Side-chain changes in a minibinder against a bacterial DUF59 protein

The target was a bacterial DUF59 domain-containing protein.

Target sequence: MVETAEFNEQDVLEKLKGIIDPELEVNIVDLGLVYKINLNGNGGIALDMTLTAKGCPISNVIKYEVEEALKSIPGVNDVTVNFVWEPEWNPSMIKSDALKRLKTH

Starting minibinder: SRRDRLIRLFAILYRRFGRRNPKLREMLAEAYEAFRNNPDISDEKMVRHLRYVIRVVRRAARRR

Modelled complex:
Amino acid sequence: MVETAEFNEQDVLEKLKGIIDPELEVNIVDLGLVYKINLNGNGGIALDMTLTAKGCPISNVIKYEVEEALKSIPGVNDVTVNFVWEPEWNPSMIKSDALKRLKTH
Amino acid sequence: SRRDRLIRLFAILYRRFGRRNPKLREMLAEAYEAFRNNPDISDEKMVRHLRYVIRVVRRAARRR
């Protein structure tokens, strides 16, 4: 029997903060790459996210890492990661604190 | 050549990690094709991306 542990959007965001974009070396949440998090109330997560550029050769590797990170949350039983391209990502979506770290030096 | 280094790396990763993990095998095959189809990537960026792939694969192996 699988018991569903309660988890919320903040639990999802915390795990996603562990996923680093290999080009900018900042986590995907702080870069503004996470567009939508849907929790179905029955252990399912649907994530809409983007990348800093289309055609990234490791997009599926990032997807794999995101899926594994979210599955590690107690109570999660299904994870769907959708790459979306609208709105198109741009640097203004980077969180203020992360932007300052990127501009240091 | 860059193509030869990619073939060697992904063949090694496939043999060591892909045989016993179908999801990882599929991810590796897709990543190889994506790198092959992106010839304009700089060497510095390619190395950074490949290091990321290796890190993800090693993490997946430890979860077994």

No experiment lies behind the structures or affinities described here; all are predictions.

Trial 1. M27R, in the binder's second helix, decreased predicted affinity. Met27 had lain against the target's Asn60, Val61 and Tyr64. Arginine kept those contacts and added a salt bridge to the target's Glu67, which probably did not repay the cost of placing a charge on a largely nonpolar surface. Methionine was retained.

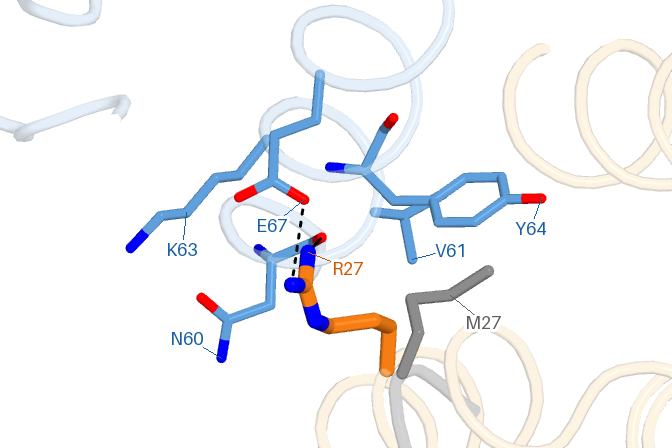
M27R near the target's Asn60, Val61, Tyr64 and Glu67, with the old side chain gray, the new one orange and target residues blue. Throughout, dashed lines are the polar contacts of just the one model drawn; a bond that most other predictions lack is treated as absent in the text.

Trial 2. H49Q, in the third helix, was expected to enhance affinity. Histidine had touched the target's Pro22, Pro57 and Ile58 and hydrogen-bonded to its Glu23. Glutamine kept only the Ile58 contact, while the binder's Asn38 came against Pro57. The contacts do not explain the gain, though a flexible amide may have fitted more easily than a ring. This became the best design so far.

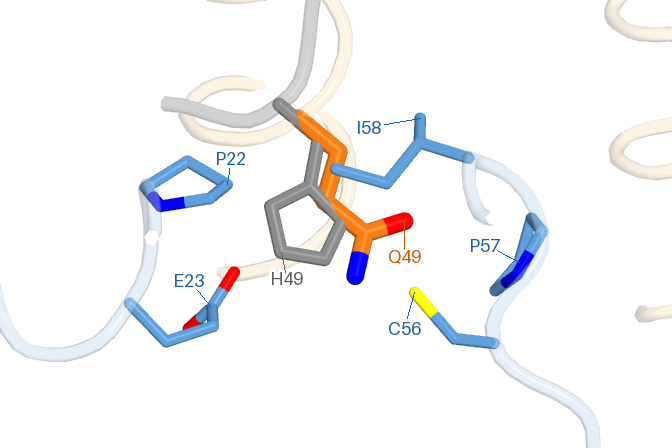
H49Q with the target's Pro22, Glu23, Pro57 and Ile58.

Trial 3. With Y52L, also in the third helix, predicted affinity fell. Tyrosine had covered the target's Pro22, Ile58, Val61 and Ile62 and hydrogen-bonded to its Glu65. Leucine reached the same nonpolar residues without that bond, and presumably filled the patch less fully than an aromatic ring. The change was dropped.

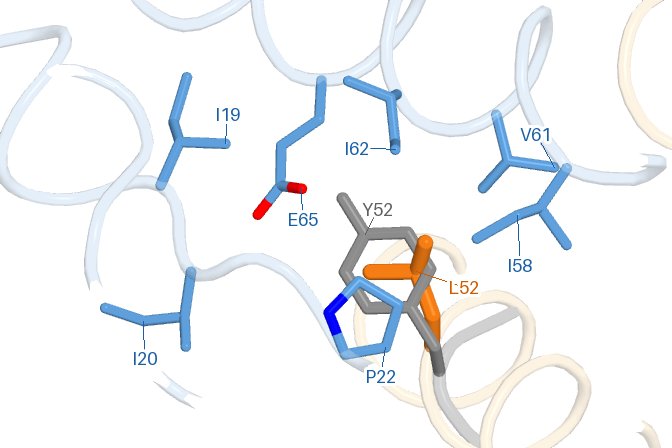
Y52L among the target's Pro22, Ile58, Val61, Ile62 and Glu65.

Trial 4. Q49R was expected to reduce affinity sharply. Gln49 had rested on the target's Ile58, but the arginine variant could not be placed reliably on the target. A long, charged side chain may have been hard to accommodate beside that hydrophobic residue. Glutamine stayed.

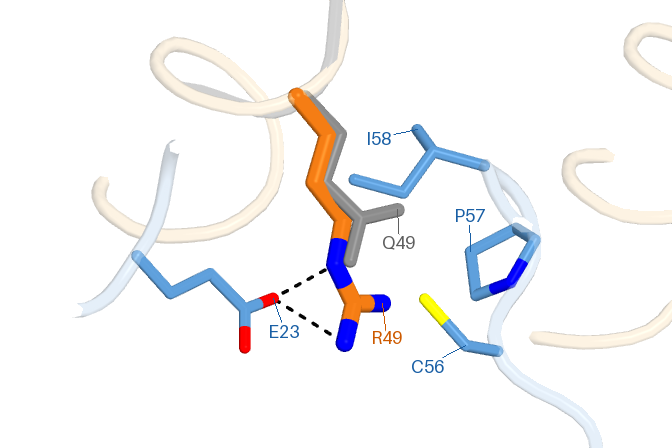
Q49R beside the target's Glu23, Pro57 and Ile58.

Trial 5. V56M brought a large decrease in predicted affinity and was rejected. In the third helix, Val56 had sat against the target's Val61, Tyr64 and Glu65. With methionine, the arrangement of the complex became uncertain, suggesting that the site was closely fitted to valine.

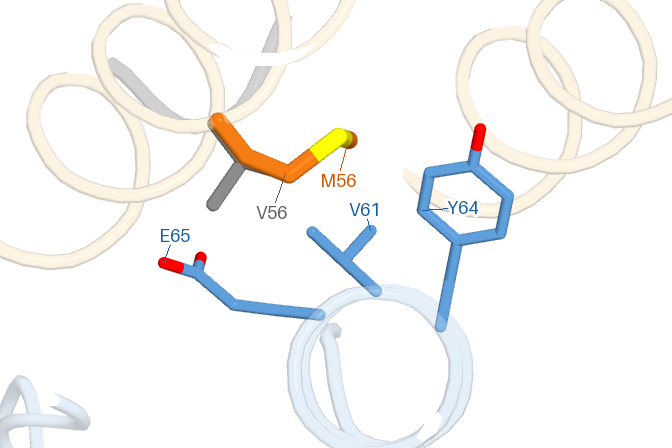
V56M with the target's Val61, Tyr64 and Glu65.

Trial 6. Predicted affinity dropped steeply with V53F. Val53, one turn earlier on the same helix, had touched the target's Val61. The variant gave no dependable model of the complex, perhaps because a phenyl ring needed more room than was available. Valine was kept.

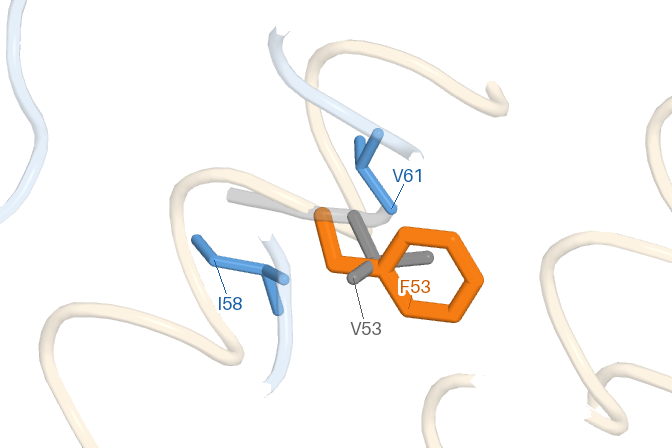
V53F near the target's Ile58 and Val61.

Trial 7. A34F, late in the second helix, was expected to reduce affinity greatly. The alanine methyl had met the target's Pro57, whereas with phenylalanine no binding mode could be assigned with confidence. The ring probably obstructed a close approach, and it was not adopted.

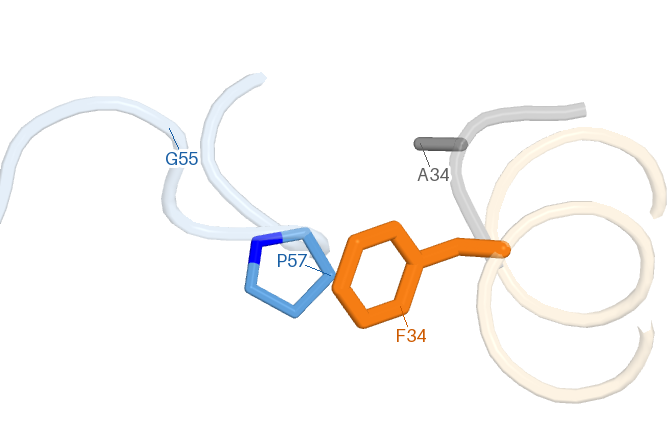
A34F beside the target's Gly55 and Pro57.

Trial 8. Y52F increased predicted affinity. Removing the hydroxyl sacrificed the hydrogen bond to the target's Glu65, but the ring kept its nonpolar partners and also reached the target's Ile19. Elsewhere, the binder's Arg63 paired with Glu65 and its Gln49 met Pro57. Taken with the leucine result, this suggested that the ring mattered more than the hydrogen bond. The variant became the best design so far.

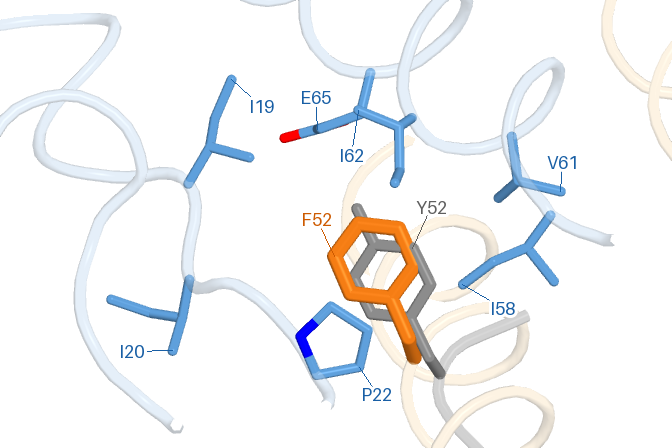
Y52F among the target's Ile19, Pro22, Ile58, Val61, Ile62 and Glu65.

Trial 9. A60Q, near the end of the third helix, lowered predicted affinity substantially. Alanine had touched the target's Tyr64; glutamine did too, and extended to its Glu68. However, the binder's Lys23 lost its salt bridge to Glu68, and its Arg63 switched from Glu65 to Glu68. The larger side chain seemed to disturb neighboring ion pairs, and alanine remained.

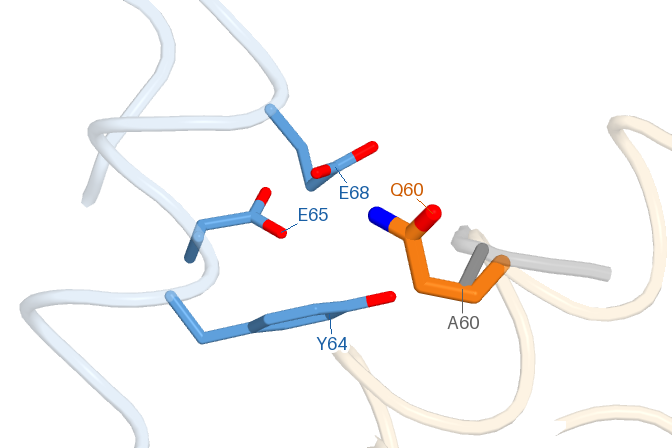
A60Q with the target's Tyr64, Glu65 and Glu68.

Trial 10. R55M, in the third helix, was expected to enhance affinity. Arginine had only grazed the target's Ile20, and methionine made no lasting contact, so direct interactions did not account for the gain. Removing a charge from an arginine-rich helix may have eased internal repulsion. The change was carried into the best design so far.

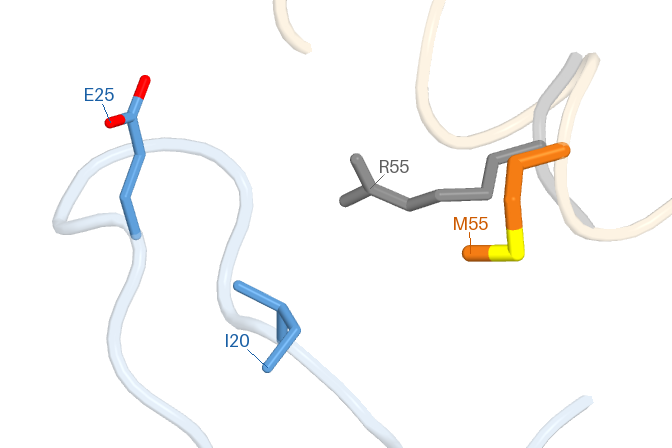
R55M near the target's Ile20 and Glu25.

Trial 11. Predicted affinity decreased with R48H. In the best design so far, Arg48 of the third helix formed a salt bridge with the target's Glu23. Histidine, shorter and mostly neutral, merely brushed the target's Pro22, Glu23 and Glu25. Loss of the ion pair was the likely cause, and arginine was kept.

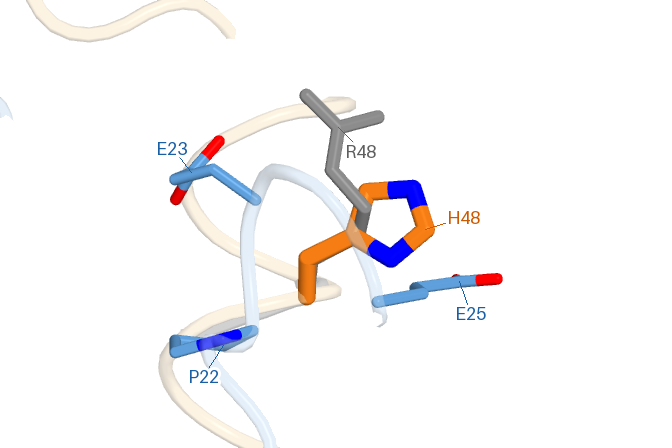
R48H beside the target's Pro22, Glu23 and Glu25.

Trial 12. V56A was expected to reduce affinity markedly and was discarded. Of valine's target partners, alanine kept Glu65 but lost Val61 and Tyr64. The binder's Lys23 also lost its salt bridge to Glu68, and its Arg59 a hydrogen bond to the target's Gly18 backbone. Since both methionine and alanine fared badly, the site appeared to demand a close match in size.

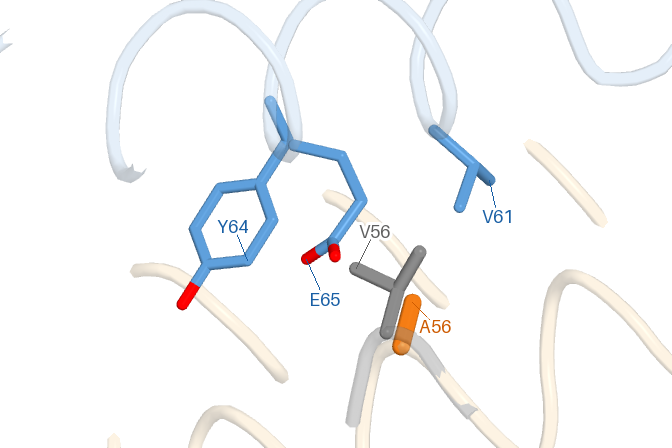
V56A with the target's Val61, Tyr64 and Glu65.

Trial 13. I41L, in the loop between the second and third helices, left predicted affinity essentially unchanged. Both isomers made only glancing contact with the target's Pro57. The binder's Phe35 lost touch with Pro57 and its Lys45 with the target's Glu23, at no evident cost. Isoleucine stayed.

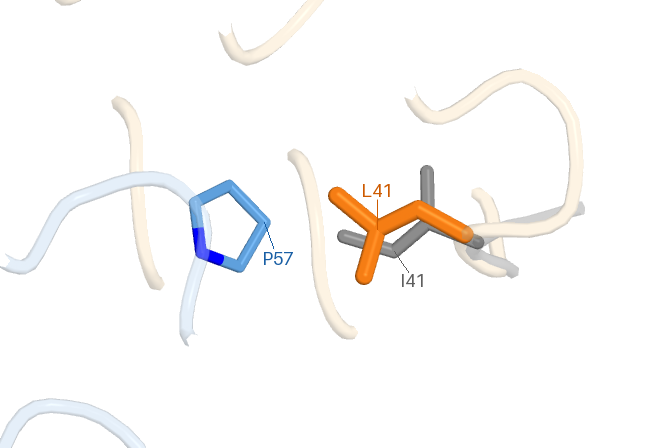
I41L near the target's Pro57.

Trial 14. Y14F, in the first helix, decreased predicted affinity. Neither residue had a persistent contact with the target, so the interface offered no explanation. The hydroxyl may have supported the binder's own fold, and tyrosine was retained.

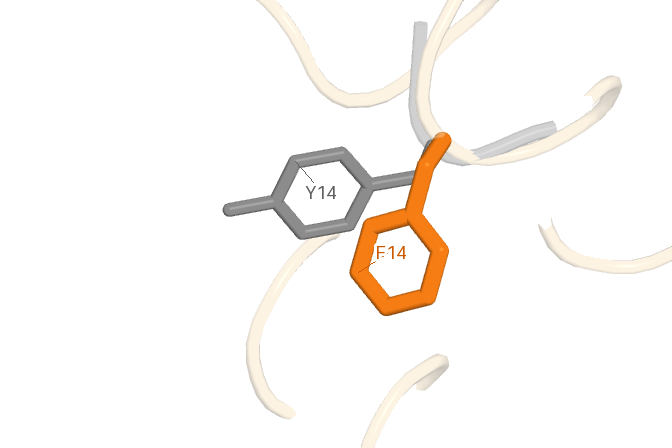
Y14F, with no target residue close enough to be drawn.

Trial 15. K45D, early in the third helix, was expected to reduce affinity. Lysine had lain against the target's Glu23. Aspartate made no stable contact, and the binder also lost the Arg48 salt bridge and a hydrogen bond that Gln49 had by then formed, both to Glu23. Replacing a positive charge with a negative one probably repelled this glutamate. The change was set aside.

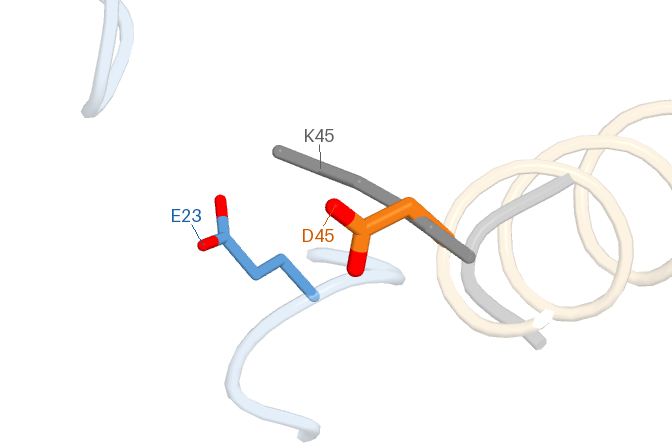
K45D and the target's Glu23.

Trial 16. L24I, early in the second helix, caused a large fall in predicted affinity. Leucine had pressed against the target's Tyr64, but isoleucine did not hold that contact. The binder's Lys23 lost its salt bridges to the target's Glu67 and Glu68, and its Arg59 the bond to Gly18. Branching nearer the backbone may have shifted this end of the helix. Leucine remained.

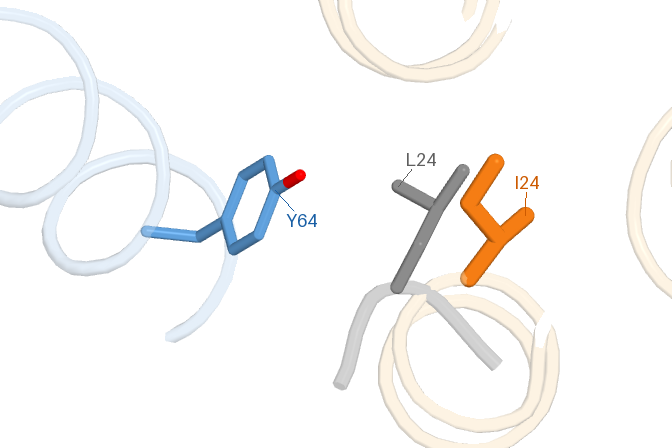
L24I and the target's Tyr64.

Trial 17. With D40E, in the loop before the third helix, predicted affinity decreased greatly. Neither acid engaged the target steadily, yet the binder's Asn38 parted from Pro57, its Lys23 lost the salt bridge to Glu68, and its Arg59 the bond to Gly18. The effect seemed indirect, possibly through an altered loop shape. Aspartate was kept.

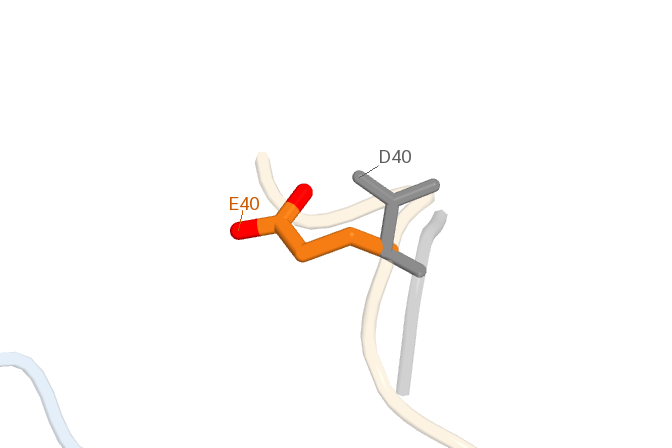
D40E, with no target residue within drawing range.

Trial 18. R59M, in the third helix, was expected to reduce affinity severely. Arginine had hydrogen-bonded to the backbone of the target's Gly18 and formed a salt bridge with its Glu65. Methionine could supply neither interaction, which probably explained why the variant had no trustworthy bound position. It was not carried forward.

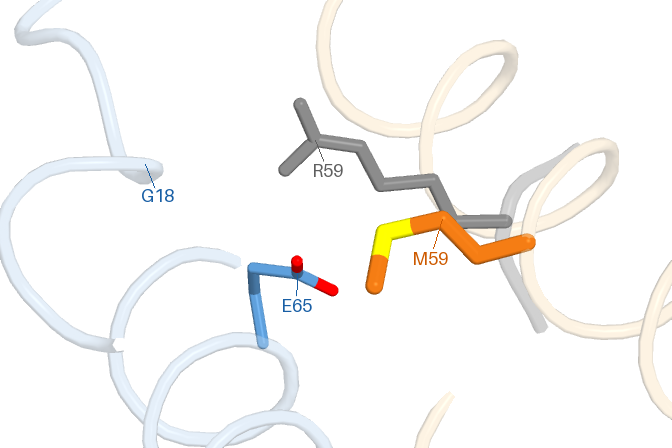
R59M laid onto the earlier design's pose, with the target's Gly18 and Glu65.

Trial 19. K45Y produced a large decrease in predicted affinity. Tyrosine kept lysine's contact with the target's Glu23 and reached its Pro57, but the binder's Asn38 lost Pro57, its Ala60 lost Tyr64, and its Lys23 no longer paired with Glu68. As with aspartate, the positive charge was gone, and the bulky ring may also have tilted the binder. Lysine stayed.

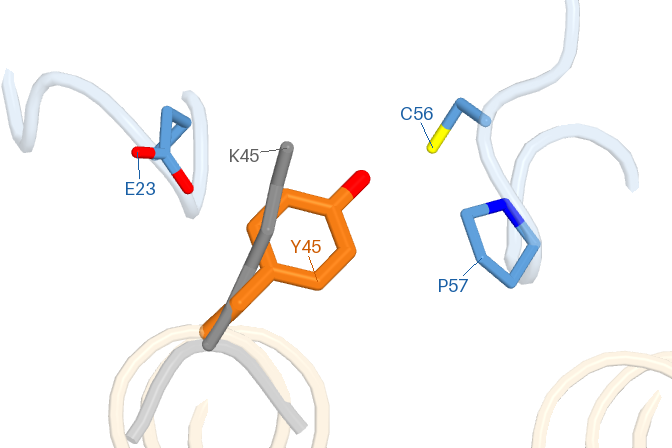
K45Y with the target's Glu23, Cys56 and Pro57.

The best design overall combined H49Q, Y52F and R55M. Its predicted affinity was far higher than that of the starting design, and its interface was modelled with confidence.

Final minibinder: SRRDRLIRLFAILYRRFGRRNPKLREMLAEAYEAFRNNPDISDEKMVRQLRFVIMVVRRAARRR

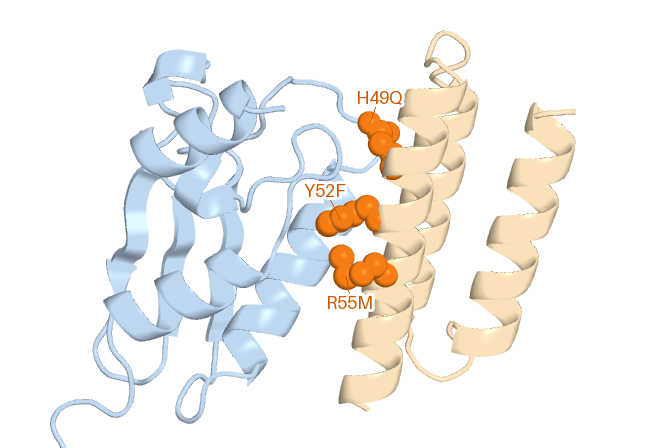
The final complex, with the target pale blue, the binder pale orange and side chains that differ from the start as orange spheres.

The predictions favored a closely fitted nonpolar center on the binder's second and third helices. Phenylalanine at binder position 52 best suited the target's Ile19, Pro22, Ile58, Val61 and Ile62. Leu24, Met27, Val53, Val56 and Ala60 of the binder covered the target's surface around Val61 and Tyr64, while its Ala34 and Phe35 met Pro57. Neutral glutamine was preferred at position 49, between the target's Glu23, Pro57 and Ile58.

Around this center, the predictions favored positive binder residues facing the target's glutamates: Lys45 and Arg48 at Glu23, Arg59 and Arg63 at Glu65, and Lys23 at Glu67 and Glu68. Away from direct contact, they preferred Met55, Tyr14 and Asp40, for reasons that remained uncertain. They disfavored added bulk at binder positions 34, 53, 56 and 60, smaller side chains at 52 and 56, isoleucine at 24, arginine at 27 or 49, and loss of the positive charge at 45, 48 or 59.